Researcher: The target is a DUF2620 domain-containing protein from Gammaproteobacteria.

Target sequence: MMKKIGIAGLQREQIKTLIELTAPGEFECHILSDMDAAMKVKTGDLDYYIGACNTGAGAALSMAIAIIGYNKSATIAKPGIKAKPEQITQFIAEGKVAFGLSVEHVEHAVPLLISQLR

Starting minibinder: DDEELYEELEELLEEIEEELEAEESGFDLEDLENARHGVRAQLRNFEFFDPEDRAMIRRFIRAVRRRLRQ

Structure prediction before any mutation:
């Protein structure tokens, strides 16, 4: 069963490329608006939401928080603070399905997240 | 422009809080609370947003208001 990821916010093509490089053929990636991606995760048409913005917590993730749920959303990387693998593990164990990250960390954080979602 | 956007977020928060306190609201409580969390996240991080983020913030405000009106 192939997992489906909605990619919203900034740097969406780069995020898609990183997912495909990290886990070739394992995810179906959809570049969508933040509203469309969040709604599709809420309805079950997508399994995960990934959104990048300059803060990682606000502009792109707020739509996921509002539509998917606060308890299902997490920021994995912030300005000046790289993603921590053990924190990602904990978020996944908590049932998080919507992930926000700062654009400055896309190249580091996306492979870490995907390696754990695969 | 940024001050106007911040004020729109504050007004939206007030609208959501009024709905949460309203008896017999037509909205799902969980949806209202999640909308409140989303607005609070925008406000908490507002001073760190760049021009690239503004379109997403405006889209967020419109999306939440549309849900509150429908």
């Amino acid at each position: 069963m192939m997992k489906k990821i909605g990619i919203a916010g900034l740097q969406r093509e780069q995020i898609k490329t990183l997912i495909e490089l990290t886990a070739p053929g394992e995810f179906e990636c959809h570049i969508l608006s933040d509203m469309d991606a969040a709604m599709k995760v809420k309805t079950g048409d997508l399994d995960y939401y990934i959104g990048a913005c300059n803060t990682g917590a606000g502009a792109a993730l707020s739509m996921a928080i509002a539509i998917i749920g606060y308890n299902k959303s997490a920021t994995i990387a912030k300005p000046g603070i790289k993603a921590k693998p053990e924190q990602i593990t904990q978020f996944i164990a908590e049932g998080k399905v919507a992930f926000g990250l700062s654009v400055e960390h896309v190249e580091h954080a996306v492979p870490l997240l995907i390696s754990q979602l695969r | 422009d940024d001050e106007e956007l911040y004020e729109e977020l504050e007004e939206l928060l007030e609208e959501i809080e009024e709905e949460l306190e309203a008896e017999e609201s037509g909205f799902d409580l969980e949806d209202l609370e999640n909308a409140r969390h989303g607005v609070r996240a925008q406000l908490r991080n507002f001073e760190f947003f760049d021009p690239e983020d503004r379109a997403m913030i405006r889209r967020f405000i419109r999306a939440v208001r549309r849900r509150l009106r429908q």

Modeller: All structures and binding outcomes here are computed predictions rather than measurements.

Researcher: With the starting binder as the template, what does H37->N do?

Modeller: H37, in the binder's second helix, rests against target Y70. The mutant underperforms in silico, with no reliable bound arrangement. Asparagine probably covers the tyrosine ring less well than histidine does.

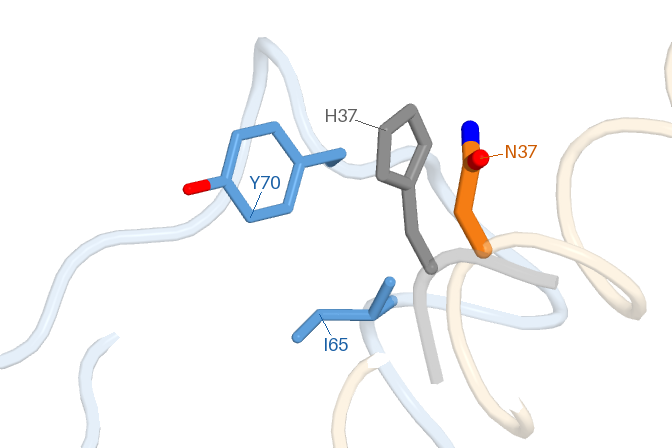
Binder swap H37->N near target I65 and Y70, with the old side chain gray, the new one orange and target residues blue. Throughout, dashed lines are the polar contacts of just the one model drawn; the text counts only contacts that most of the models share.

Researcher: And M56->H, in the third helix?

Modeller: M56 lies against target G9, L10, A59 and A60. The swap is predicted to be damaging, and the binder's placement becomes uncertain. This largely nonpolar patch may suit a flexible methionine better than a rigid, polar ring.

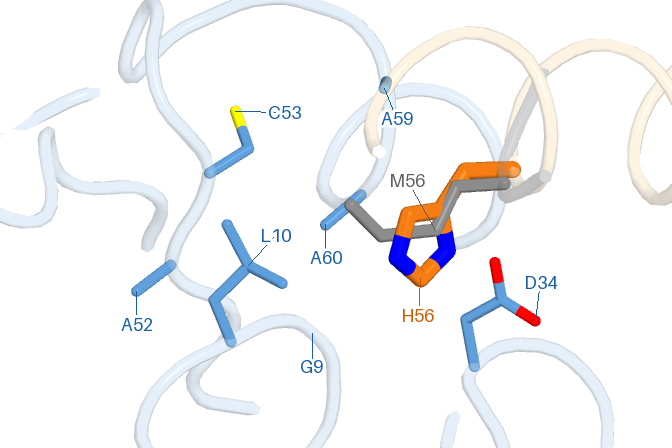
M56->H beside target G9, L10, A59 and A60.

Researcher: What about N45->E/F48->G/M56->R?

Modeller: Binder N45 contacts target T55, which binder F48 only grazes, and M56 covers that nonpolar patch. This mutant underperforms in silico. Its contacts cannot be assigned reliably, and either the new charges or a helix-loosening glycine could be responsible.

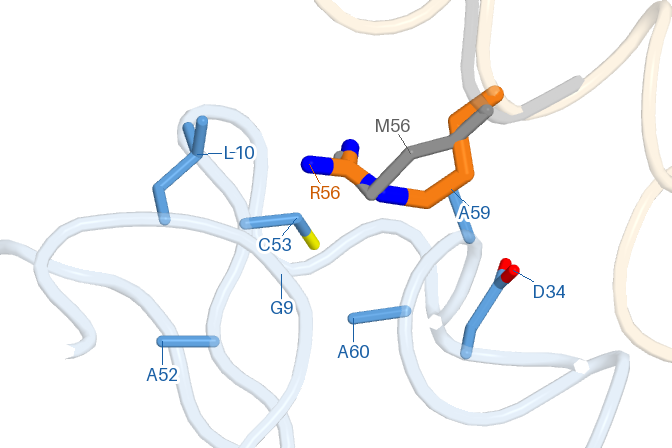
M56->R near target G9, L10, D34 and A59.

Researcher: How does F60->Q fare?

Modeller: From the third helix, F60 presses on target S62 and M63. Glutamine is predicted to be very damaging, leaving no dependable pose. A polar amide is probably a poor substitute for a broad hydrophobic ring against the target's methionine.

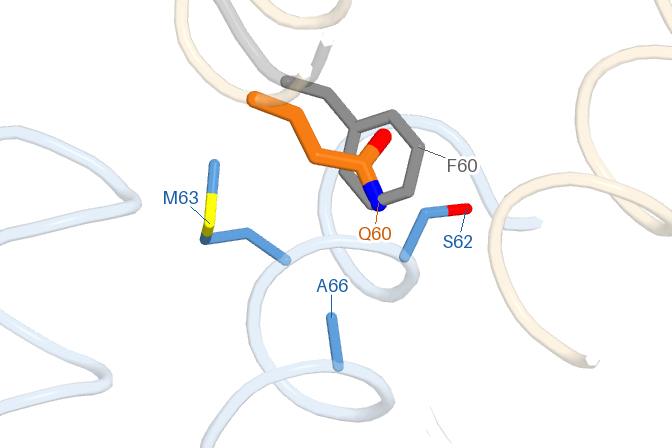
F60->Q beside target S62, M63 and A66.

Researcher: One helical turn along, what about A63->F?

Modeller: Binder A63 touches only target M63. The mutant outperforms the template by a wide margin in silico and replaces it. The ring reaches target M35 and I67 as well, likely filling hydrophobic space that alanine leaves open. That appears to outweigh losses elsewhere, including the salt bridge from binder D31 to target K42.

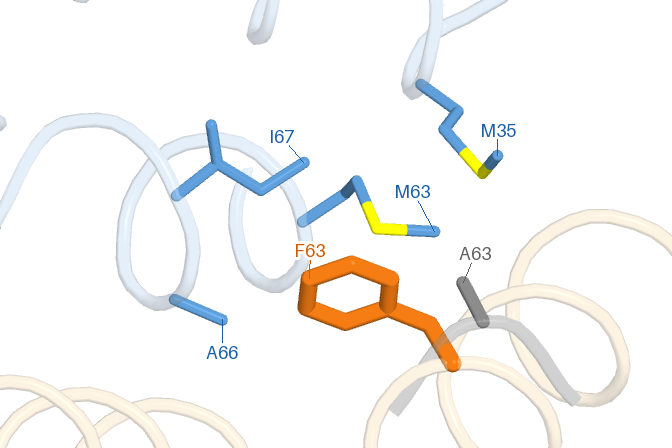
A63->F among target M35, M63, A66 and I67.

Researcher: On that new template, what does V39->T/Q42->D/M56->R do?

Modeller: V39 has no consistent partner, Q42 meets target S62, and M56 covers target G9, A59 and A60. The combination underperforms badly in silico, with no trustworthy placement. Charge on the nonpolar patch may contribute, but the effects are not separated here.

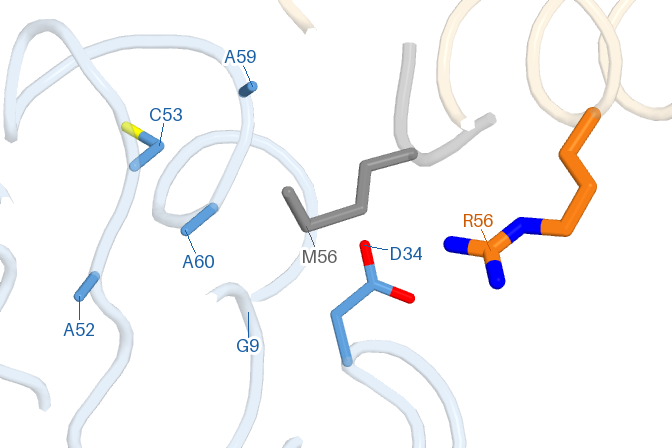
M56->R near target G9, A59 and A60, with the mutant laid onto the template's pose.

Researcher: Then what about M56->R alone?

Modeller: Replacing that same methionine is predicted to be very damaging by itself. Arginine forms a salt bridge with target D34 but gives up target G9, A59 and A60, while binder G38 loses its backbone hydrogen bond to target S62. The charge pair apparently cannot repay the lost packing.

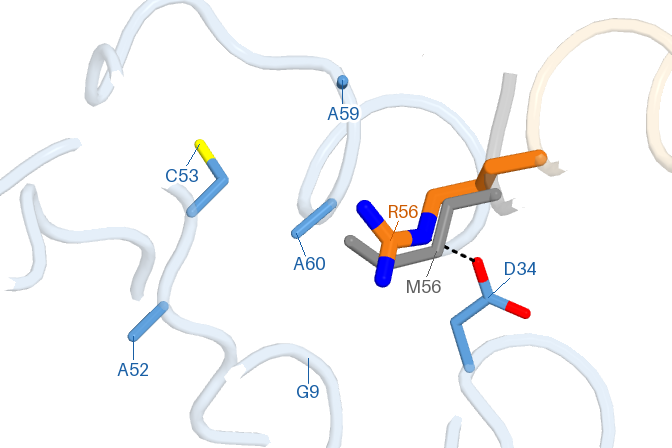
M56->R with target G9, D34, A59 and A60.

Researcher: And N45->E/M56->R/I57->V?

Modeller: N45 touches target T55, M56 occupies its patch, and I57 leans on target A59. In silico, the mutant falls far below the template. E45 hydrogen-bonds to target T55 and the backbone of target G58, but R56 only skims the surface and the shorter V57 has no steady contact. Lost nonpolar packing is a plausible contributor.

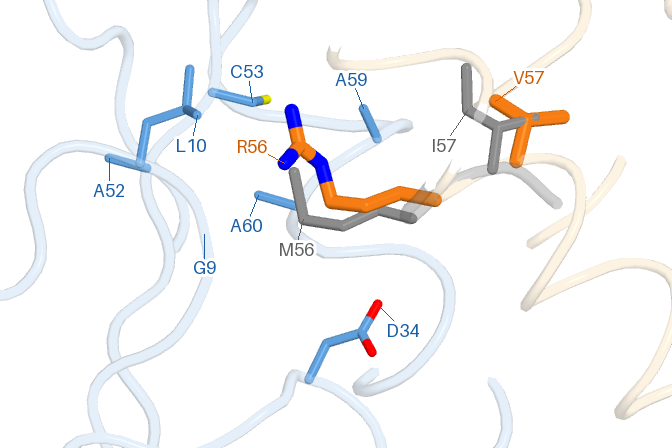
M56->R/I57->V near target G9, L10, D34 and A59.

Researcher: What happens with R59->K?

Modeller: R59, in the third helix, forms a salt bridge with target D34 and lies against target M63. The swap is predicted to be highly damaging. Lysine keeps the bridge but loses the methionine contact, and binder N45 leaves target T55. In this template, charge alone seems insufficient.

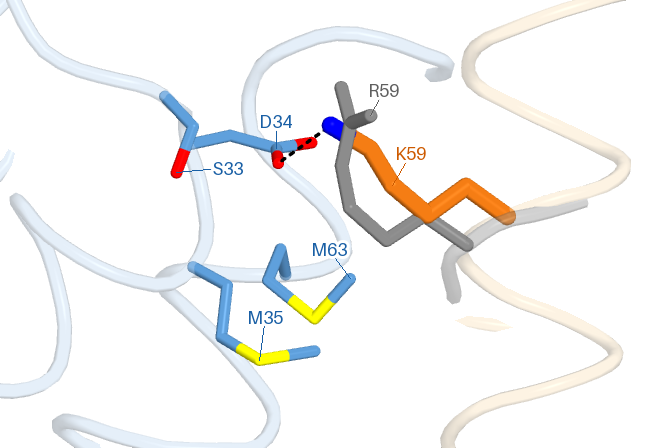
R59->K beside target D34, M35 and M63.

Researcher: How about D53->T?

Modeller: Early in the third helix, D53 hydrogen-bonds to target N54 and contacts target A59. The mutant strongly underperforms in silico. Threonine loses that bond and only brushes the target. Its branching close to the backbone may fit this part of the helix poorly.

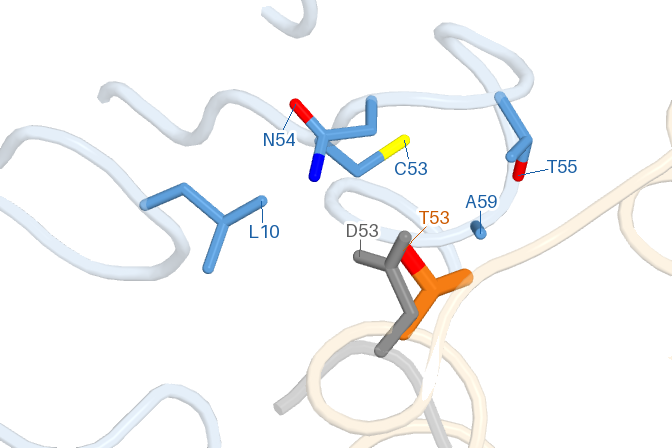
D53->T near target L10, C53, N54 and A59.

Researcher: And D53->M?

Modeller: This replaces the same aspartate beside target N54 and A59, and is predicted to be damaging. Methionine hardly engages the target, the binder shifts, and binder G38 loses its bond to target S62. A long side chain may be hard to accommodate here.

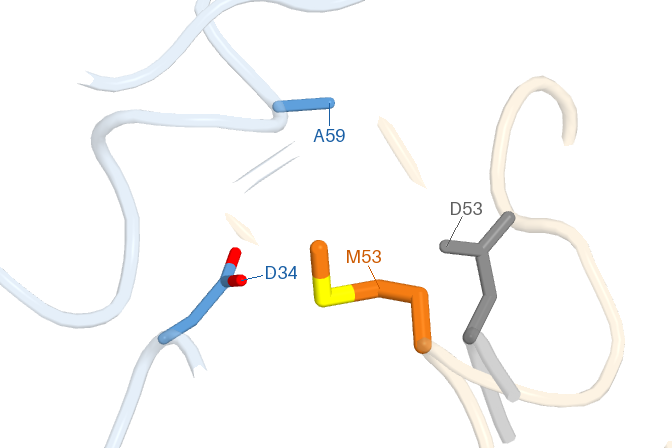
D53->M near target D34 and A59, with the old binder laid onto the new pose.

Researcher: What comes of H37->E/Q42->F/D53->T?

Modeller: The original residues contact target Y70, S62 and N54, respectively. The mutant underperforms in silico. In a shifted pose, F42 covers target S62, M63 and A66, but E37 and T53 make little contact, and binder N34 and G38 lose their hydrogen bonds to the target. The added packing may not offset those losses.

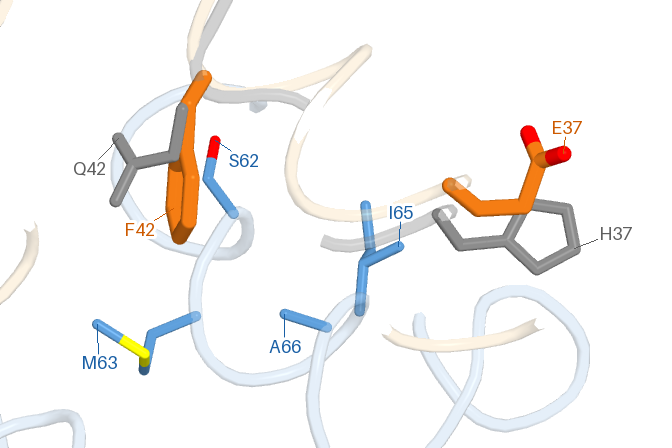
H37->E/Q42->F near target S62, M63, I65 and A66, with the old binder laid onto the new pose.

Researcher: And Q42->F/N45->D/F63->N?

Modeller: Q42 meets target S62, N45 meets target T55, and F63 spans target M35, M63 and I67. Together the swaps are predicted to be severely damaging, and no convincing complex emerges. Losing the ring at binder position 63 is a likely cause, though it is not isolated.

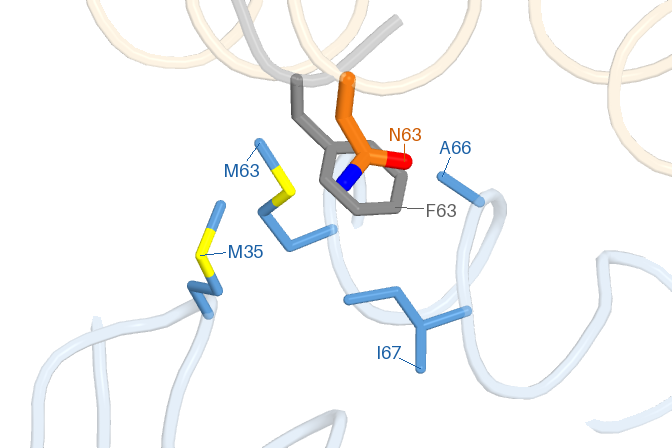
F63->N among target M35, M63 and I67.

Researcher: What does D53->S do?

Modeller: The template still has D53 bonded to target N54 and touching target A59. Serine is predicted to be advantageous, so it joins F63 in the template. It only grazes target L10, N54 and A59, and the contacts do not explain the gain. A small, unbranched residue may simply fit more easily than aspartate, threonine or methionine.

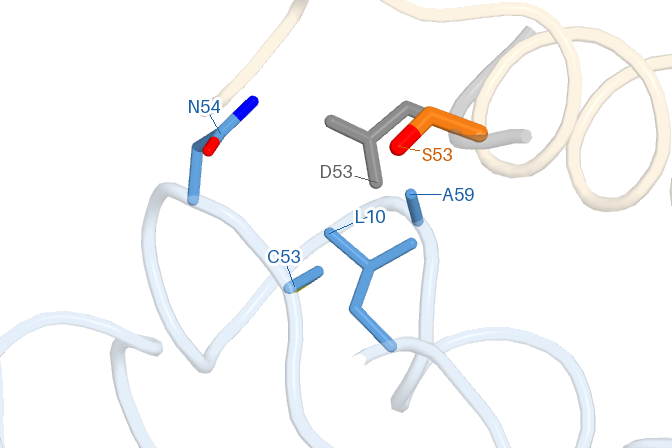
D53->S beside target L10, N54 and A59.

Researcher: From there, how does N45->E fare?

Modeller: N45, in the second helix, sits against target T55 and A57. The mutant underperforms by a large margin in silico. Glutamate keeps both partners, so the contacts offer no clear reason. Partly burying a negative charge could be costly.

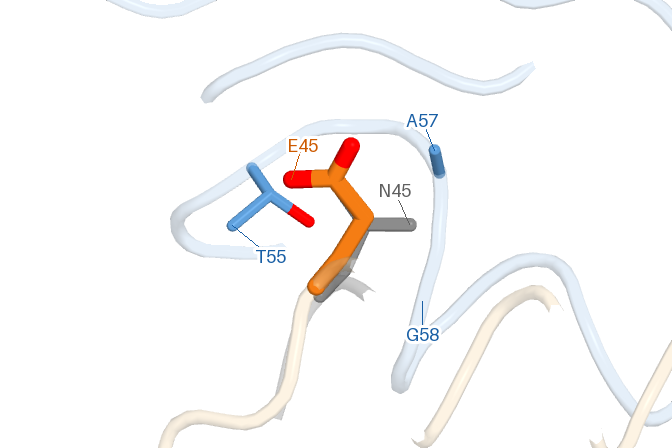
N45->E near target T55, A57 and G58.

Researcher: What about N34->M/E47->L/M56->I?

Modeller: N34 touches target A66 and G69 and hydrogen-bonds to the backbone of target Y70. E47 bonds to the backbone of target T55, and M56 covers its usual patch. The set is predicted to be very damaging, with no reliable pose. Removing hydrogen-bonding groups could matter, as could the stiffer, branched shape of isoleucine.

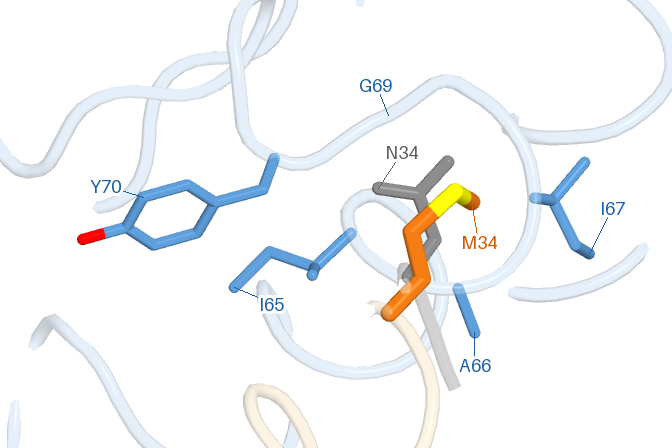
N34->M beside target A66, G69 and Y70.

Researcher: And F49->E/D50->S/R59->K?

Modeller: In the binder's loop, F49 and D50 barely reach target N54, while R59 pairs with target D34 and contacts target M35 and M63. The mutant outperforms the template in silico, and all three swaps are carried forward. E49 nestles against target C53, T55 and A59, hydrogen-bonding to target T55 and the backbone of target N54 and A59. The backbone of binder F48 also bonds to target N54. S50 stays peripheral, and K59 touches both methionines without the salt bridge. The loop's new bonds plausibly drive the gain, especially as R59->K alone hurts an earlier template, but no mutant isolates them.

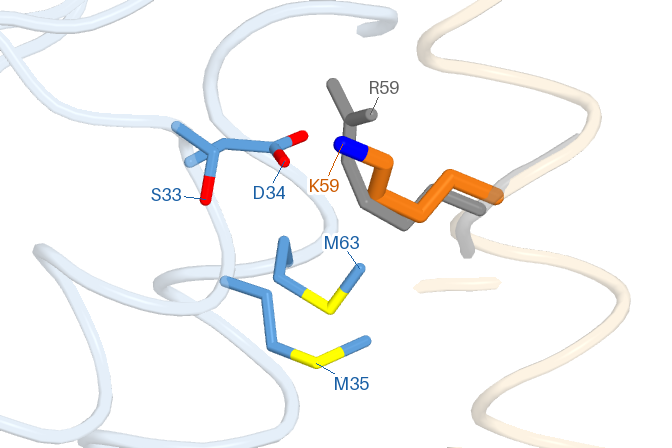
R59->K with target S33, D34, M35 and M63.

Researcher: On this template, what does G38->A/A41->I/M56->R do?

Modeller: G38 bonds through its backbone to target S62, A41 lightly touches the surface nearby, and M56 covers target G9, L10, A59 and A60. The result is predicted to be highly damaging. A38 meets target S62 and I65, and I41 reaches target A57 and Y70, but R56 makes only glancing contact. Binder E49 also loses its bond to target N54. Arginine is again a suspect, though added bulk on the second helix may contribute.

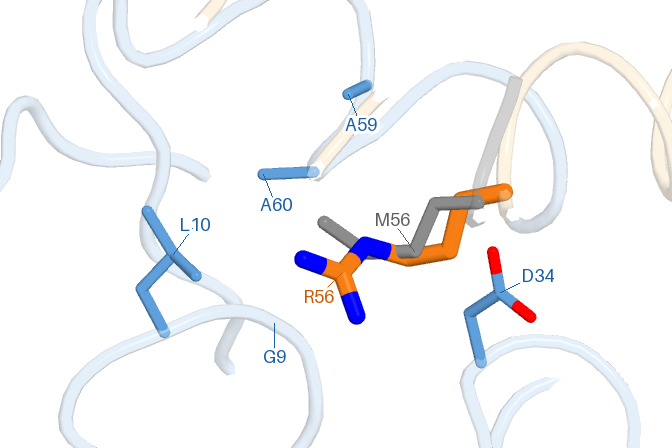
M56->R against target G9, L10, D34, A59 and A60.

Researcher: And N45->E in this setting?

Modeller: N45 now contacts target T55, A57 and G58. The mutant underperforms in silico. Glutamate retains those neighbours, but binder E49 no longer packs against target T55. Charge may again be unwelcome here, and the two glutamates could also repel each other.

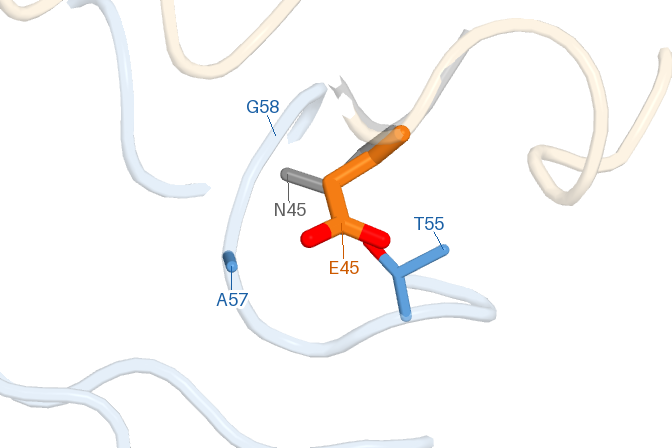
N45->E beside target T55, A57 and G58.

Researcher: Which design is best overall?

Modeller: The one carrying F49->E/D50->S/D53->S/R59->K/A63->F. It far outperforms the starting binder in silico, and its interface is predicted with confidence.

Its sequence: DDEELYEELEELLEEIEEELEAEESGFDLEDLENARHGVRAQLRNFEFESPESRAMIRKFIRFVRRRLRQ

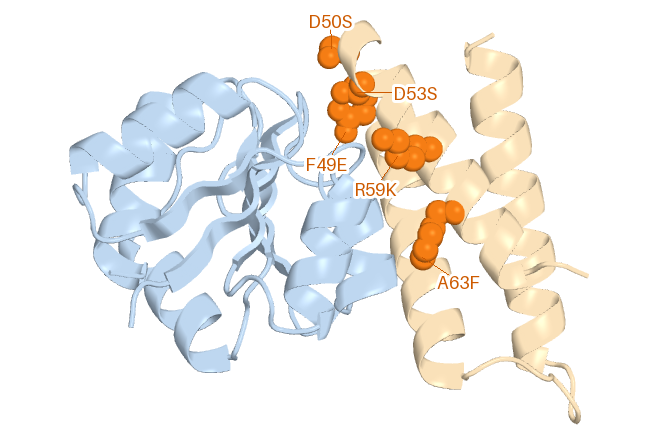
The final complex, with the target pale blue, the binder pale orange and side chains that differ from the start as orange spheres.

Researcher: What does this target want from a binder?

Modeller: The predictions favor a hydrophobic face on the third helix. Binder F63 spans target M35, M63 and I67, and gives the clearest gain from a single swap. Binder F60 covers target S62 and M63, binder I57 meets target A59, and flexible M56 fits the patch around target G9 and A60.

Around that face, they favor polar groups that reach the target's backbone: binder N34 at target Y70, and binder E49 at target N54 and A59. The evidence for E49 comes only together with S50 and K59. On the second helix, the favored design keeps H37 against target Y70, G38 and Q42 by target S62, and neutral N45 by target T55. Binder position 53 does best with a small serine.

On the binder, the predictions argue against arginine or histidine at 56, glutamine at 60, asparagine at 37, glutamate at 45, and threonine or methionine at 53. They also disfavor gaining a salt bridge at the expense of nonpolar packing.